Researcher: The target is transcriptional activator II from Escherichia phage lambda, and the binder is an 83-residue minibinder.

Target sequence: MVRANKRNEALRIESALLNKIAMLGTEKTAEAVGVDKSQISRWKRDWIPKFSMLLAVLEWGVVDDDMARLARQVAAILTNKKRPAATERSEQIQMEF

Starting binder: SQPIRDTKDFITDLKNILRLIDQAKALLRRTIRENPPGSPERITAERILKELEEIEPGVKMALEKYQDLLKVREKAEAEAANQ

Co-folded model of the target and the binder:
């Protein structure tokens, strides 16, 4: 039960990281910035899943509430809501405060 | 331009993530100092600190490559404007 909930959160963060890194994985972009296919593969296979699971575990408070809050901040940065629609709704909500 | 703005935004996000990682490491080191060897709190903090130290270079590498991308995009935009 608890492990499955951490796994679901990790998959959400992982999807967000894959989306962020996809920009560097295009052939044109990778050549321009010196990232090759092997580096992208290592990021997808190793770095992204490990980072995603770590954040999910920390969000659950395995260390303490301060660490969980920091992990949630990082996850929020990585999983930003879509700018056009989310920005308009967020600004409307702020004006209602 | 939108591509340049998006690249700048993610560079800012990566810098903020690195700052938060530094804060996380400071909290973990405090927990390690304040707890006896072998305690569950210290063992957990030591393990997480090691994992953060293994992950952090990947964030720094991503930051470096997005900074390179920004330079490429700014140069391309400047060259197009001169035509």
């Amino acid at each position: 039960m608890v492990r499955a909930n951490k796994r679901n959160e990790a998959l959400r963060i992982e999807s967000a990281l894959l989306n962020k890194i996809a920009m560097l994985g295009t052939e044109k972009t990778a050549e321009a910035v010196g990232v090759d296919k092997s580096q992208i593969s290592r990021w997808k296979r190793d770095w992204i899943p490990k980072f995603s699971m770590l954040l999910a575990v920390l969000e659950w408070g395995v260390v303490d509430d301060d660490m969980a809050r920091l992990a949630r901040q990082v996850a929020a940065i990585l999983t930003n809501k879509k700018r056009p629609a989310a920005t308009e709704r967020s600004e409307q909500i702020q004006m209602e405060f | 331009s939108q591509p340049i703005r998006d690249t700048k935004d993610f560079i800012t996000d990566l810098k903020n993530i690195l700052r938060l990682i530094d804060q996380a490491k400071a909290l973990l080191r405090r927990t390690i100092r304040e707890n006896p060897p072998g305690s569950p709190e210290r063992i957990t903090a030591e393990r997480i600190l090691k994992e953060l130290e293994e992950i952090e270079p990947g964030v720094k590498m991503a930051l470096e490559k997005y900074q390179d991308l920004l330079k490429v995009r700014e140069k391309a935009e400047a060259e197009a404007a001169n035509q």

What is the site like?

Modeller: It is mostly helical and largely hydrophobic. The binder's first helix lies against target M67, L70, V74 and I77, while its second runs past target L54, F51 and W47 toward L24 and V33. Every structure and binding outcome here comes from computation, not from experiment.

Researcher: In which direction does A62F+Y66V push binding?

Modeller: Upward, by prediction, so this becomes the running best. Both positions are on the second helix. Binder A62 only grazes target W43, whereas F62 nestles among target K20, I21, L24, W43 and W47. Binder V66 gives up the tyrosine's contact with target L24, which binder L69 now picks up. Filling a hydrophobic hollow with a ring probably explains the gain, though the pair does not separate the substitutions.

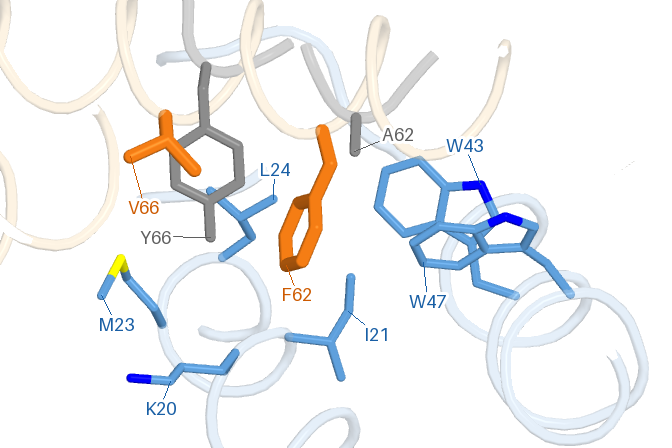
Binder A62F+Y66V is shown near target I21, L24, W43 and W47, with old side chains gray, new ones orange and target residues blue. The close-ups each come from a single predicted structure, whose polar contacts are dashed; the text goes by what most predictions agree on, which may be fewer bonds.

Researcher: Say what D13H+I48W does to the interaction with the target.

Modeller: It loosens the predicted interaction severely, and is dropped. In the running best, binder D13 on the first helix touches target I77, and binder I48 on the second meets target L54, L58 and V63. The variant cannot be placed reliably, so its contacts are unknown. Tryptophan may be too bulky, but the histidine could also be responsible.

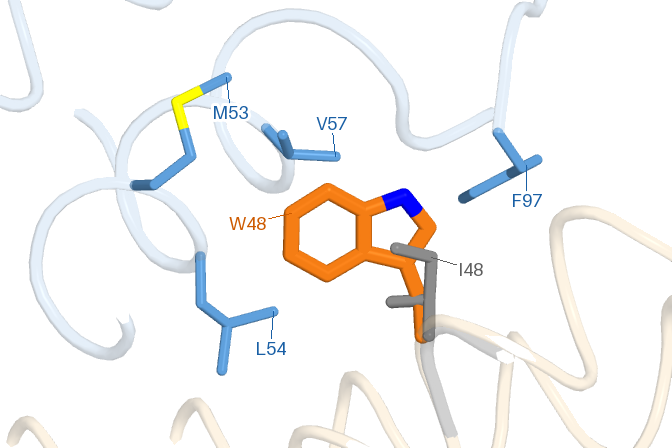
Binder I48W is shown with target M53, L54, V57 and F97, the old binder laid onto the new pose.

Researcher: Does A24M weaken or strengthen binding?

Modeller: Neither; predicted binding is steady, and the alanine stays. On the first helix, binder A24 touches target M67, and methionine reaches further, to L70 and A71. Meanwhile binder I55 loses its packing and backbone hydrogen bond with target W47, so gains and losses may cancel.

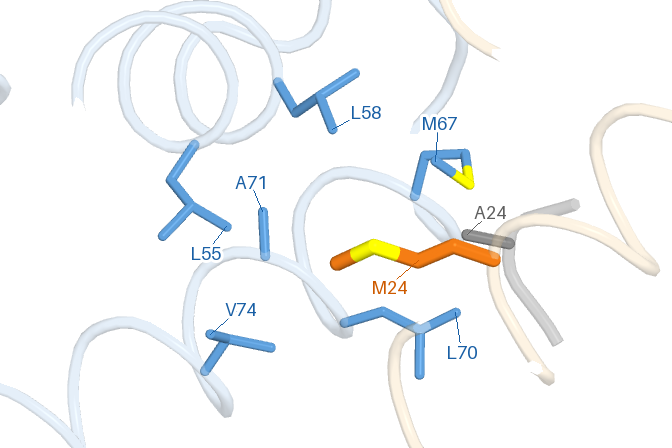
Binder A24M is shown near target M67, L70 and A71.

Researcher: Would the P3M+F62A+D68K variant bind better or worse than the running best?

Modeller: Far worse, in the prediction, so none of it carries forward. Binder P3, early in the first helix, has no lasting target contact, and binder D68, on the second, rests on target V33. Binder F62 fills the hollow by target W43 and W47. Losing that ring is a plausible cause, but the substitutions come together and leave no trustworthy pose to inspect.

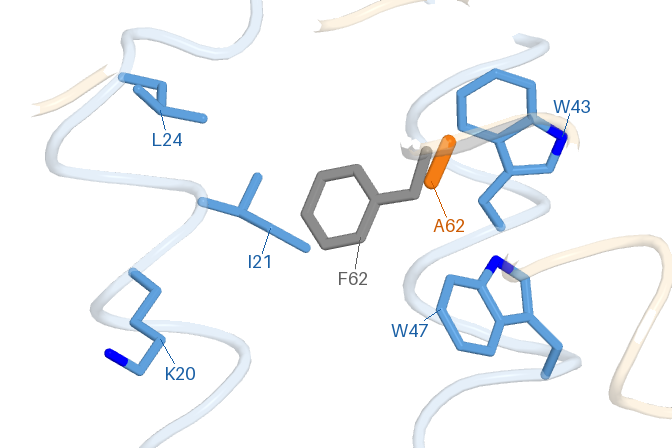
Binder F62A is shown near target K20, I21, L24, W43 and W47.

Researcher: Which way does L20I+L69A push binding?

Modeller: Nowhere; computed binding stays put, as does the running best. Binder position 20, on the first helix, keeps target V74 and trades Q73 for L70. Binder A69 only brushes target L24, T29 and V33, where leucine packs properly. New hydrogen bonds from binder R73 to the backbone of target M23 and L24 may compensate.

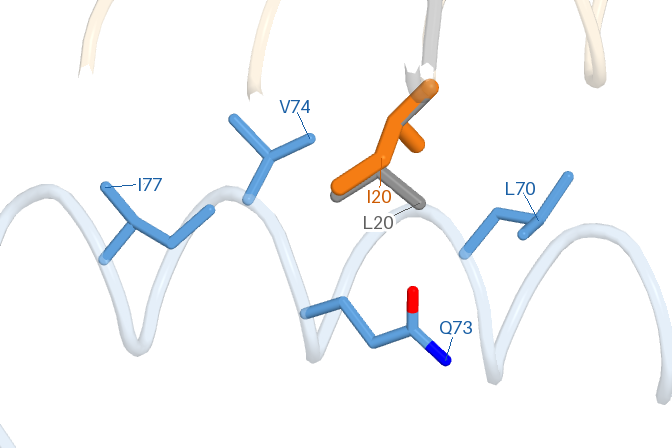
Binder L20I is shown near target L70, Q73, V74 and I77.

Researcher: What does A24M+M61E+V66Y do to the interaction?

Modeller: It tightens the modelled interaction slightly, giving a new running best. Binder M24 again spans target M67, L70 and A71. On the second helix, binder M61 simply leans on target W43, while E61 hydrogen-bonds to both Q39 and W43. The restored binder Y66 touches target L24 and hydrogen-bonds to T26, where valine has no stable contact. Since A24M alone changes little, the new polar contacts may matter, but no substitution can take sole credit.

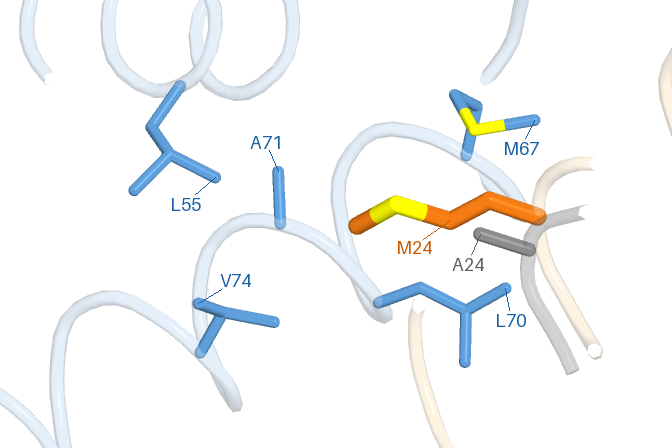
Binder A24M is shown with target L55, M67, L70, A71 and V74.

Researcher: Does D9E weaken or strengthen binding?

Modeller: Neither; it is predicted to hold steady, and is not kept. Binder D9, on the first helix, touches target R83, and the longer glutamate forms a salt bridge with it. That arginine is in a loop, where flexibility and competition from water may leave a charge pair worth little.

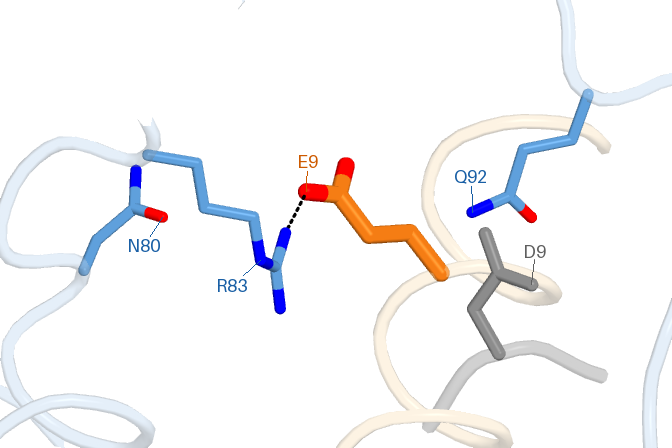
Binder D9E is shown near target N80, R83 and Q92.

Researcher: Would M24I+I48L bind better or worse than the running best?

Modeller: About the same, as computed, so neither is adopted. Binder I24 keeps target M67 and L70 but loses A71. Binder L48 only skims target L54, L58, V62 and V63, a patch that isoleucine meets more firmly. Both positions seem to tolerate hydrophobic side chains of similar size.

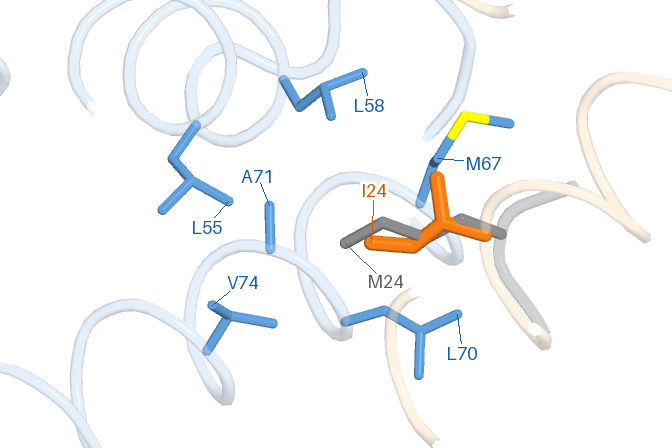
Binder M24I is shown near target M67, L70 and A71.

Researcher: In which direction does I17Q+L28A push binding?

Modeller: Sharply downward, by prediction, and the running best stands. On the first helix, binder I17 sits against target V74, I77 and L78, and binder L28 against target V63 and M67. No dependable pose emerges for the variant. Putting a polar amide on one oily patch and shortening the side chain on another probably undermines this helix's packing, though their shares are unknown.

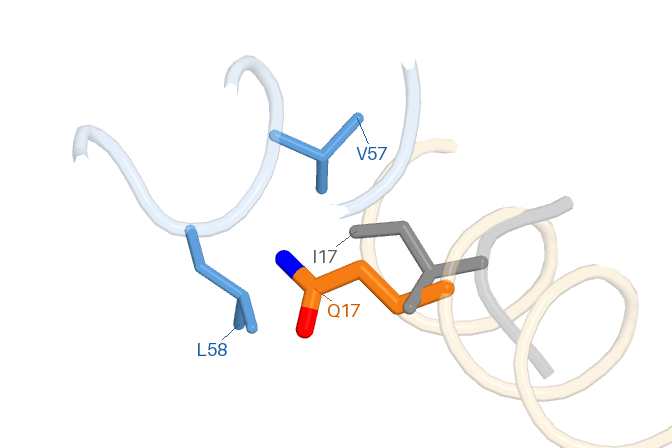
Binder I17Q is shown with target V57 and L58, the old binder laid onto the new pose.

Researcher: Say what L28W+I48W+V72D does to the interaction.

Modeller: It loosens the predicted interaction greatly, and is set aside. Binder W28 still meets target V63 and M67, and binder W48 adds target V57 to the isoleucine's partners. Late in the second helix, binder D72 touches target T29 in place of valine's V33. However, binder I21 loses target F51, and binder E51 and L52 lose target L54. The large rings may disturb neighbouring packing, and the new charge may cost something too. Both designs with I48W fare badly, but neither isolates it.

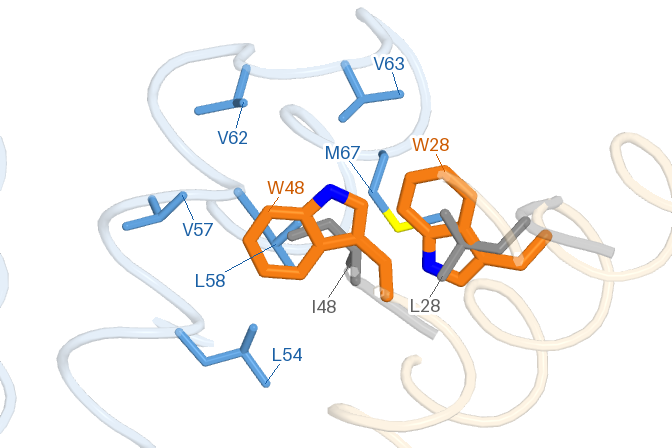
Binder I48W and L28W are shown near target L54, V57, L58, V63 and M67.

Researcher: Does K65F weaken or strengthen binding?

Modeller: It strengthens predicted binding and joins the running best. Binder K65, on the second helix, lies against target W43. Phenylalanine keeps that contact and also reaches target T26, A30, V33 and V35. This substitution stands alone, so the credit is its own. The mostly nonpolar recess presumably suits an aromatic ring better than a flexible, charged lysine.

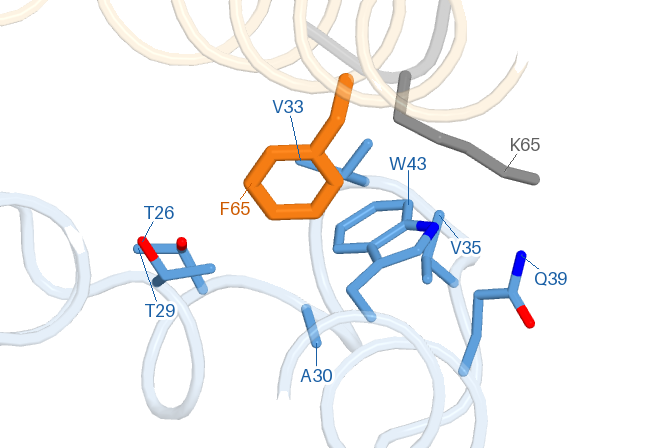
Binder K65F is shown near target T26, A30, V33, V35 and W43.

Researcher: Would T12R+T44M+F62A bind better or worse than the running best?

Modeller: Neither; it is modelled as about the same, and is not kept. Binder position 12, on the first helix, has no persistent contact either way. On the second, binder M44 settles onto target V62 and V63, which threonine hardly reaches. Binder A62 retains target W43 but loses I21, W47 and I48. F62A is tolerated here, unlike in the earlier combination, so the ring is not always essential. Binder F65 or M44 may make up for it.

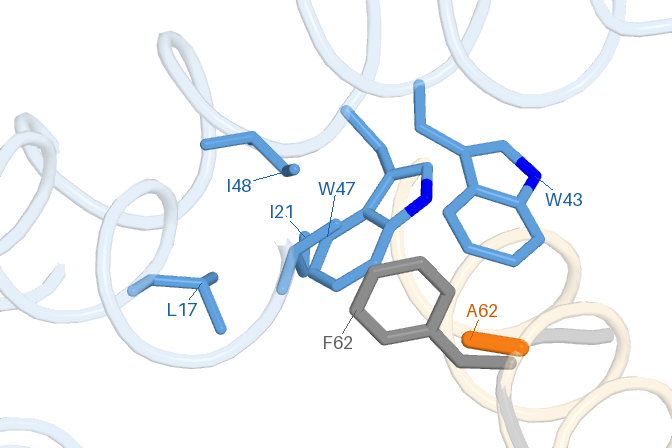
Binder F62A is shown near target L17, I21, W43, W47 and I48.

Researcher: Which way does M24A+T44Y+I55A push binding?

Modeller: Nowhere, by prediction, leaving the running best unchanged. Binder A24 keeps only target M67, while binder Y44 lies more fully on target V62 and V63 than threonine does. Binder A55, on the second helix, loses target K50, keeps F51 and gains a backbone hydrogen bond to W47. The added contacts may offset the trimmed side chains.

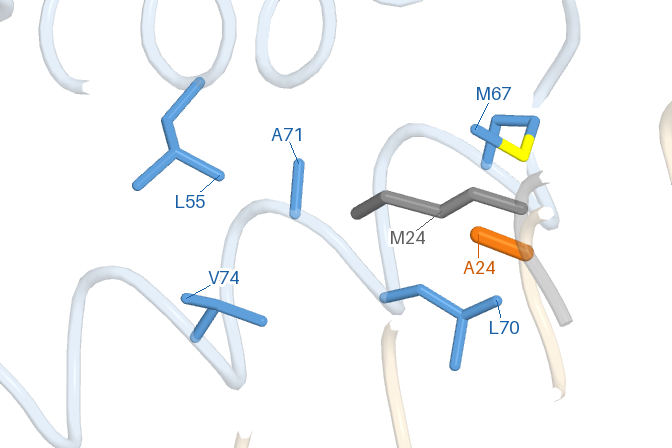
Binder M24A is shown near target M67, L70 and A71.

Researcher: What does D68K do to the interaction?

Modeller: Nothing notable; the computed interaction holds, and aspartate stays. Binder D68 grazes target V33, and lysine lies more closely against it. Charge seems unimportant here, making D68K a less likely cause of the predicted loss with P3M+F62A+D68K, although the surrounding sequence differs.

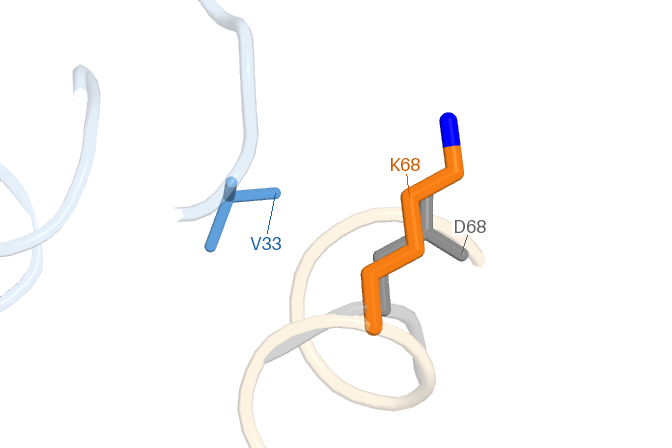
Binder D68K is shown beside target V33.

Researcher: Which design is best overall?

Modeller: The one carrying A24M+M61E+A62F+K65F relative to the start, with Y66 restored. It is predicted to bind far better than the starting binder, and its interface is confidently modelled.

Its sequence: SQPIRDTKDFITDLKNILRLIDQMKALLRRTIRENPPGSPERITAERILKELEEIEPGVKEFLEFYQDLLKVREKAEAEAANQ

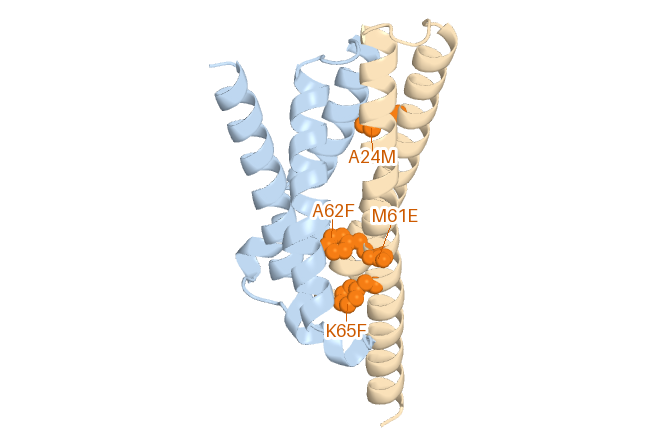
The whole final complex is shown with the target pale blue, the binder pale orange and side chains that differ from the start as orange spheres.

Researcher: What does this target want from a binder?

Modeller: The predictions favor aromatic rings at binder positions 62 and 65, around target W43. The evidence is cleanest for F65, while the need for F62 depends on context. Nearby, binder E61 and Y66 offer hydrogen bonds that may help a little.

They also favor medium-sized hydrophobic side chains at binder 17, 28 and 48, facing the target surface formed by L54, L58, M67, V74, I77 and L78. Binder 9, 20, 24, 44 and 68 accept the alternatives tried. The changes to avoid are a polar residue at binder 17 with a shortened 28, tryptophan at 48 alongside H13 or alongside W28 and D72, and probably removing F62 without added packing elsewhere. Each of those warnings rests on combined substitutions.